Tuning a nanobody against a bacterial DUF4326 protein

The target is a bacterial DUF4326 domain-containing protein: MEPRRIQMRRSAGWRKPPEAIYVGRPTIWGNPWVVGGRAHGALGPQEAQAKYEQALTRGELRDRQGNALIDRIRELEGHDLACWCAPGQACHADVLLRYANTPR

The starting design is a nanobody: EVQLVESGGGVVQPGGSLRLSCAASGFTFPPPVMYWYRQAAGIERELIASIDLSGDTYYVDSVKGRFTISRDNSENTMYLQMNSLRAEDTGLYYCATPYVDDDEWEDVWGQGTLVTVSS

Predicted structure:
């Protein structure tokens, strides 16, 4: 089965599959340009996704220790990725899926 | 500790100019994007400009062509050059940035600097 994006839900009884990784804010994988997000701006979903991809591939998104997230991307390999974005909406999780699962 | 401190606010006449600064301290690496917000009395804060590490900028229509955002990564400082100021530009100006601390994204805000445009 190819890894896929799944939508987080607030429905009673719904739980994120244990094997899926939540990649929304506030986790390190979250998108600092999130649409309608707190202090980060009013970009549309496509613009926010593009900004995320550019920053990720340039090594500009880093963990506390200064490691670029692109160098850690294989931690997500093979996992479904969970976020709040509606199905079909441009989302940074699609970027993460692509880079985490690209053959070496 | 990560901090943002704004400066450069003051009282100016319509048509005047001001340059705001946002000094960042405690950052171990540059934030990927930095923002200017403003808040007029009785109104929610509004994003007015942003700049990312590559130098790409964004401006809302009401300030486009009059305001210029810039950043100096060697000094960890962001600037807002405000020209052709109007009465509606009056307000508190905040800088803000998303930043990763303890492996979580946090919002960091300055305390604000007051800009008053009046005759």
């Amino acid at each position: 089965m190819e890894p896929r994006r799944i939508q987080m839900r607030r429905s009673a009884g719904w739980r994120k599959p244990p094997e899926a990784i939540y990649v929304g804010r506030p986790t390190i994988w979250g998108n600092p340009w999130v649409v309608g997000g707190r202090a980060h701006g009013a970009l549309g979903p496509q613009e926010a996704q593009a900004k995320y991809e550019q920053a990720l591939t340039r090594g500009e998104l880093r963990d506390r220790q200064g490691n670029a997230l692109i160098d850690r991307i294989r931690e997500l390999e093979g996992h479904d990725l969970a976020c709040w974005c509606a199905p079909g909406q441009a989302c940074h999780a699609d970027v993460l899926l692509r880079y985490a699962n690209t053959p070496r | 500790e990560v901090q943002l401190v704004e400066s450069g606010g003051g009282v100016v006449q319509p048509g005047g100019s001001l340059r705001l600064s946002c000094a960042a301290s405690g950052f171990t690496f540059p934030p990927p994007v930095m923002y200017w917000y403003r808040q007029a009395a009785g109104i929610e804060r509004e994003l007015i400009a942003s700049i990312d590490l590559s130098g790409d900028t964004y401006y809302v229509d009401s300030v486009k062509g009059r305001f210029t955002i810039s950043r100096d990564n060697s000094e960890n400082t962001m600037y807002l050059q405000m020209n052709s100021l109007r009465a509606e530009d009056t307000g508190l100006y905040y800088c803000a940035t998303p930043y990763v601390d303890d492996d979580e994204w946090e919002d960091v805000w300055g305390q604000g600097t007051l800009v008053t445009v009046s005759s």

All structures and binding effects described here are inferred by computation, not observed in experiments. Residues are numbered sequentially along each chain, without an antibody numbering scheme.

The nanobody sits mostly against target loops. In CDR1, its F29, V33 and Y35 rest on target R62, W33 and H40 respectively, and its P32 meets target P32 and L61. In CDR2, D52 and D56 form salt bridges with target K51, while L53 lies against target E60. In CDR3, W105 nestles along the target stretch from P26 to P32, and D101 and D107 pair with target R64 and R25 respectively. Each round makes substitutions in the reference, meaning the best nanobody so far, and is judged against it.

1. The substitutions D to N at position 56 and D to S at position 103 are predicted to diminish binding greatly. In the reference, binder D56 pairs with target K51, and binder D103 hydrogen-bonds to the backbone of target R64. Removing negative charge beside these basic residues may be costly, but the variant cannot be placed reliably, so its contacts are unknown. The starting design remains the reference.

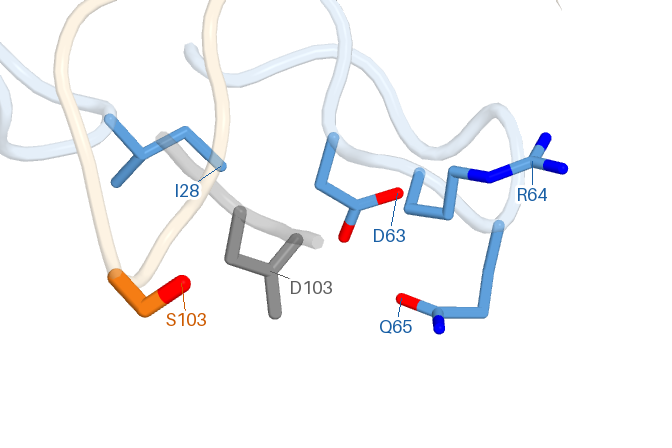
D to S at position 103 is overlaid on the reference pose near target D63 and R64, with the old side chain gray, the new one orange and target residues blue. Dashes in these pictures mark polar contacts in a single prediction; some don't hold up in repeat predictions, and the text doesn't count them.

2. With S to T at position 54 and D to N at position 103, predicted binding is sharply reduced. Binder S54 only grazes target R58, and the variant has no dependable pose. This round and the previous one both replace D103, hinting that even a similarly shaped amide cannot stand in for the acid, although neither changes it alone.

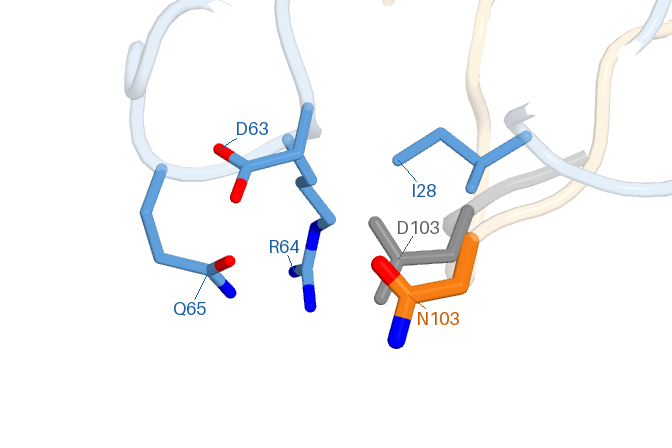
D to N at position 103 is shown with target I28, D63, R64 and Q65.

3. Changing F to N at position 29 and Y to M at position 35 is predicted to boost binding. Binder N29 keeps the contact with target R62 and adds a hydrogen bond to the backbone of target D63, which a phenyl ring cannot offer. Binder M35 lies against target H40, as the tyrosine did. The new bond may help offset the lost salt bridge between binder D56 and target K51, though either substitution could contribute. This variant becomes the reference.

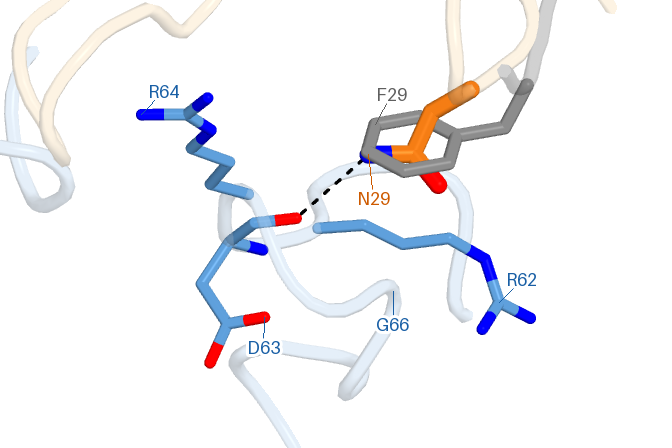
F to N at position 29 is shown beside target R62, D63 and R64.

4. A variant with L to R at position 53, P to D at position 98 and W to I at position 105 is expected to be a much weaker binder. In the reference, binder W105 hydrogen-bonds to the target backbone at P26, I28 and G30, and presses against target I28, G30, P32 and L61. Isoleucine lacks the broad ring and its NH donor, while the other substitutions bring charges to sites that touched target E60 and P32. With no trustworthy pose, these possible causes cannot be separated.

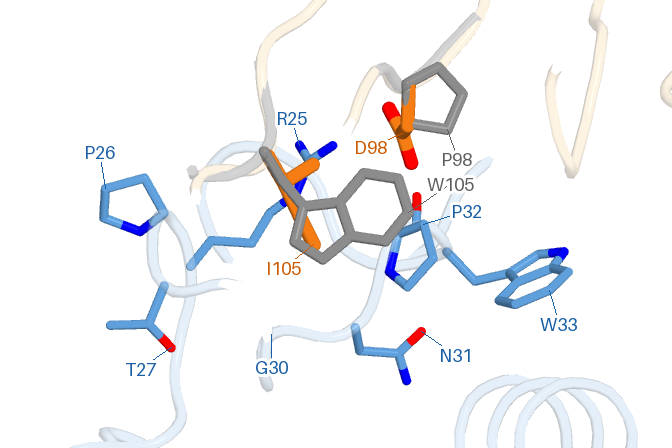
W to I at position 105 and P to D at position 98 are overlaid on the reference pose near target P26, G30 and P32.

5. Together, P to S at position 30 and D to Q at position 101 are predicted to be beneficial. Neither residue at position 30 touches the target consistently, and binder Q101 gives up the salt bridge to target R64 without replacing it. The contacts do not explain the gain, but a modelled salt bridge can evidently be dispensable. Both substitutions are carried forward.

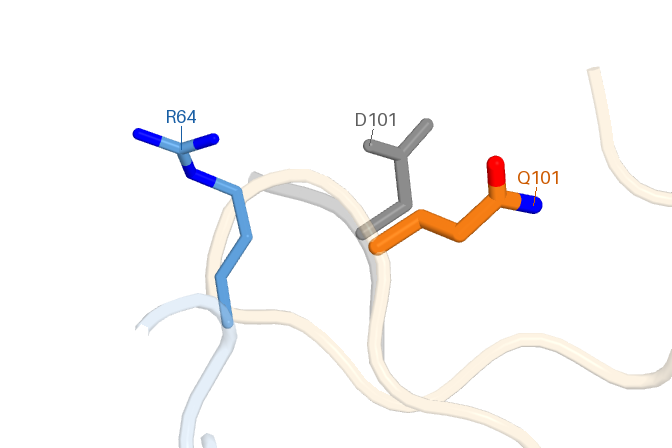
D to Q at position 101 is shown with target R64.

6. The combination of D to W at position 52, Y to F at position 58 and D to S at position 102 outperforms the reference in silico. Binder D52 hydrogen-bonded to target W33 and paired with target K51, whereas W52 spreads across target W33, L43 and K51. Binder D56 regains its bridge to that lysine. Binder residue 58 shifts from target L43 to A42, and residue 102 still only brushes target R64. Burying more nonpolar surface plausibly outweighs the contacts lost by binder P32, Y37 and S54, though the tryptophan is not tested alone. This is the new reference.

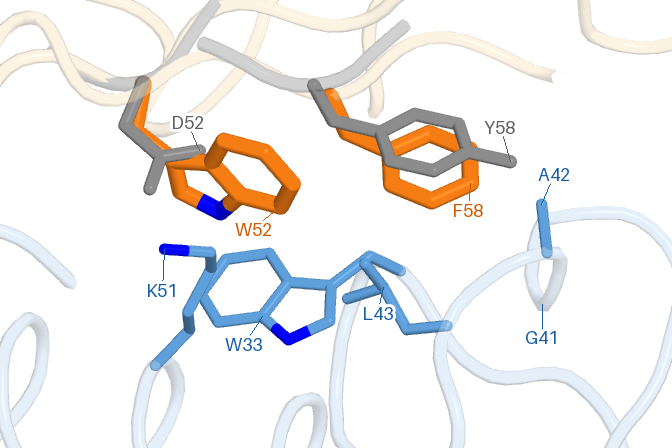
D to W at position 52 and Y to F at position 58 are shown with target W33, A42, L43 and K51.

7. Substituting M to H at position 35 and E to M at position 104 leaves predicted binding essentially unchanged. Binder H35 loses steady contact with target H40, while M104 rests on target P26 as the glutamate did. That contact appears not to need a charge, although opposing effects could be cancelling. The reference is kept.

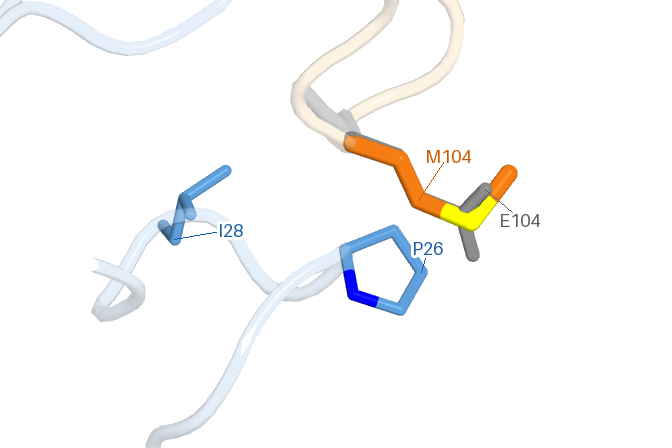
E to M at position 104 is shown beside target P26 and I28.

8. The set of N to Q at position 29, V to I at position 33 and F to V at position 58 is predicted to be roughly neutral. The longer binder Q29 reaches the backbone of target R64 as well as D63. Binder I33 stays on target W33, which binder P32 now leaves, and V58 moves from target A42 to L43. Gains and losses may balance, and none of these substitutions is adopted.

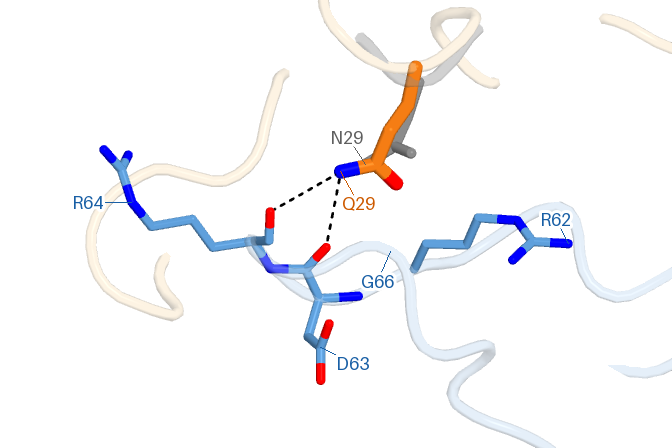
N to Q at position 29 is shown with target R62, D63 and R64.

9. Introducing L to K at position 53 and P to Y at position 98 is predicted to be strongly deleterious. Binder L53 and P98 sit against target E60 and P32 respectively, and no reliable binding geometry emerges once they are replaced. A tyrosine might crowd the site or loosen a loop that proline stiffens. As in round 4, offering a positive charge near target E60 does not rescue the design.

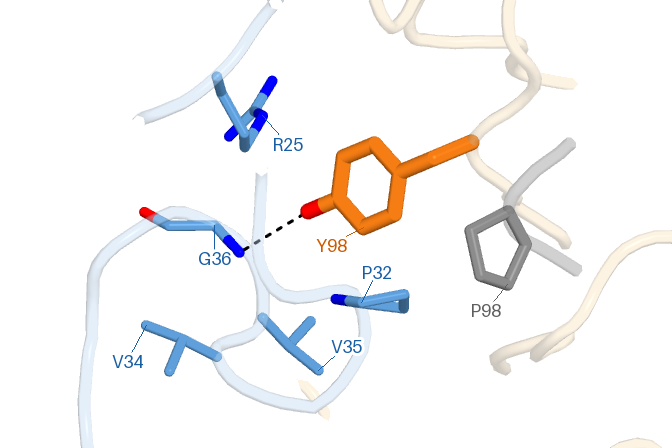
P to Y at position 98 is shown near target R25, P32 and V34.

10. With P to Y at position 32, W to D at position 52 and V to L at position 100, the design underperforms badly in silico. Binder Y32 adds a hydrogen bond to the backbone of target E60, and L100 trades target R64 for I28. However, binder D52 holds only a salt bridge to target K51, while binder N29 and W105 lose their packing against target R62 and L61 respectively. Fresh contacts, including some elsewhere in CDR3, apparently fail to compensate.

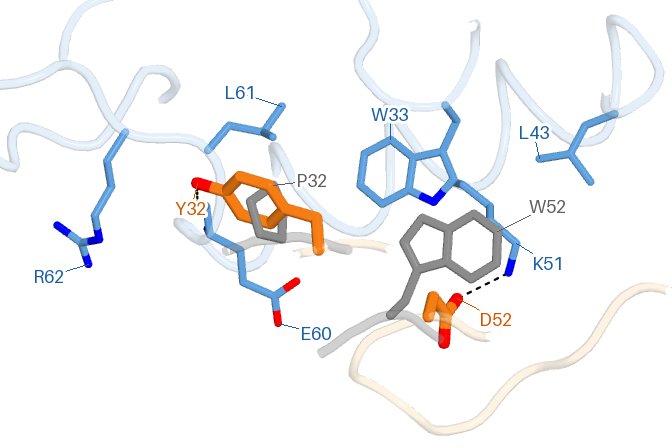
P to Y at position 32 and W to D at position 52 are shown with target W33, K51, E60 and L61.

11. Pairing N to S at position 29 with W to D at position 52 is predicted to diminish binding. The short binder S29 scarcely reaches target R62 and drops the bond to target D63. Binder D52 takes over the salt bridge to target K51 from D56, but does not cover target W33 or L43. Either loss could account for the decline, which comes even as binder S54 gains a hydrogen bond to target R58.

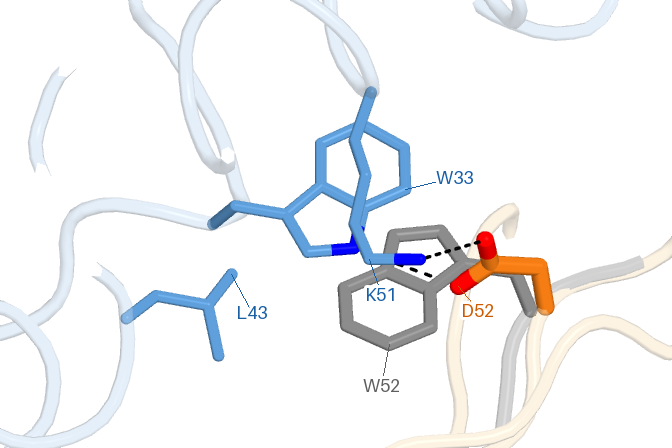
W to D at position 52 is shown beside target W33, L43 and K51.

12. After W to Q at position 52, E to Y at position 104 and D to E at position 107, predicted binding is greatly reduced. Binder Q52 touches target W33 and hydrogen-bonds to K51 but misses L43, while binder Y104 stays on target P26. Binder E107 lies against target V35 and no longer pairs with target R25. Keeping a charge does not guarantee keeping its salt bridge, probably because side-chain length matters too.

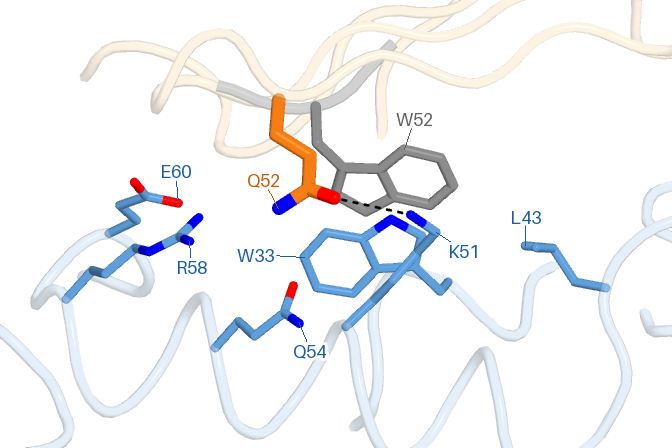
W to Q at position 52 is shown with target W33, L43 and K51.

13. The design bearing P to Y at position 32 and F to Y at position 58 is expected to be a far weaker binder. Binder Y58 remains on target A42, and binder Y32 contacts target P32, W33 and L61. Nearby, binder N29 and L53 stop packing against target R62 and E60 respectively. Taken with round 10, this suggests that a bulky ring at position 32 unsettles its neighbors.

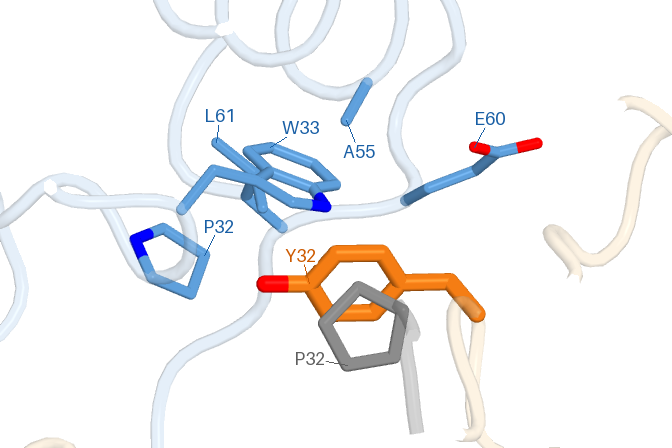
P to Y at position 32 is shown among target P32, W33, E60 and L61.

14. Restoring starting residues through M to Y at position 35, W to D at position 52 and F to Y at position 58 is predicted to be deleterious. Binder Y35 leaves target H40 and only skims target P32 and W33. Binder D52 again swaps broad packing for a salt bridge to target K51. A new hydrogen bond from binder Y58 to the backbone of target A42 seems too little to make up the difference.

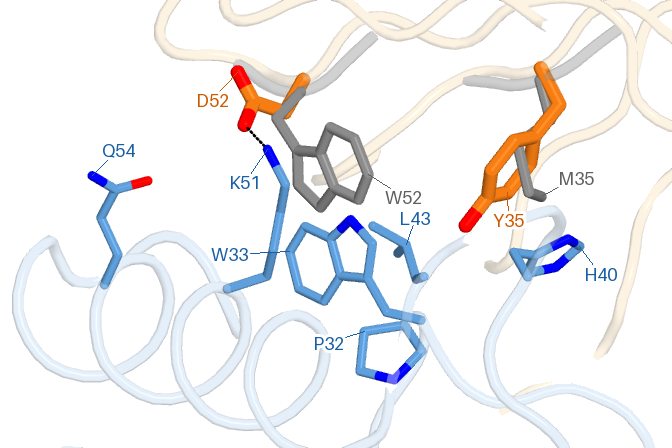
W to D at position 52 and M to Y at position 35 are shown with target W33, H40, L43 and K51.

15. The substitutions W to D at position 52 and D to I at position 107 are predicted to diminish binding severely. Binder D52 engages target W33 and K51 but not L43, and the uncharged I107 hardly meets target R25. The drop exceeds those of rounds 11 and 14, which also carry D52, so the lost salt bridge is a likely additional cost.

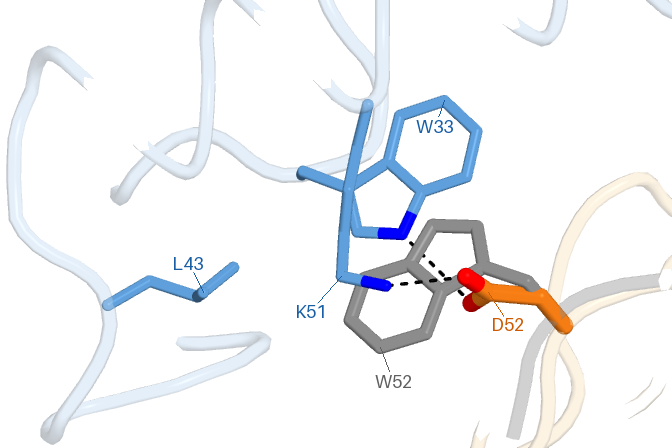
W to D at position 52 is shown against target W33, L43 and K51.

16. Combining F to Y at position 58, V to I at position 100 and D to T at position 107 underperforms by a wide margin in silico. In the reference, these positions contact target A42, the D63 and R64 segment, and R25 respectively. The variant's placement is too uncertain to read, but threonine cannot form a salt bridge. Since binder W52 is retained, this strengthens the case for D107 without isolating it.

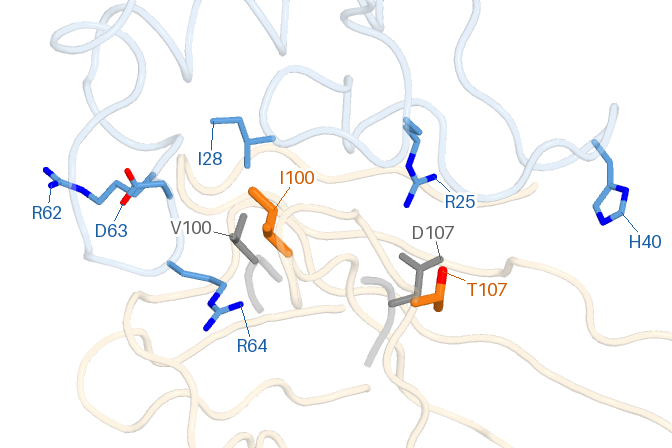
V to I at position 100 and D to T at position 107 are shown near target R25, D63 and R64.

The best design is the one from round 6, which also carries the substitutions of rounds 3 and 5 and is expected to be a much stronger binder than the start: EVQLVESGGGVVQPGGSLRLSCAASGFTNSPPVMMWYRQAAGIERELIASIWLSGDTFYVDSVKGRFTISRDNSENTMYLQMNSLRAEDTGLYYCATPYVQSDEWEDVWGQGTLVTVSS

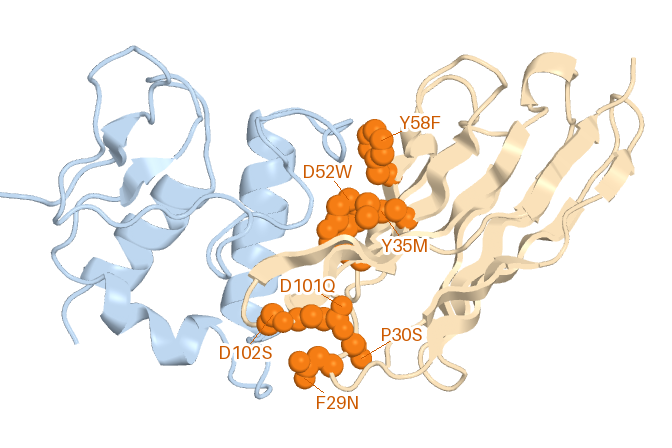
The whole final complex is shown with the target pale blue, the binder pale orange and side chains that differ from the start as orange spheres.

The predictions favor a binder that combines broad nonpolar packing with well-placed acids, although every round changes several residues, so each preference is an inference. In the confidently modelled final interface, binder W52 covers target W33, L43 and K51, while binder W105 both packs against and hydrogen-bonds to the target loop around I28 and G30. A short acid at binder position 107 suits target R25, and another at position 56 meets target K51. Binder D103 also looks worth keeping, despite having no steady contact in the final model.

Around this core, the models favor an amide at binder position 29 to reach the backbone of target D63, compact prolines at binder positions 32 and 98, and nonpolar side chains at 53 and 100. Binder positions 33, 35, 58 and 104 appear to allow some variation. The changes to avoid are those that accompany reduced predicted binding: shrinking either interface tryptophan, replacing D103 or D107, putting tyrosine in place of those prolines, or introducing a positive charge at position 53.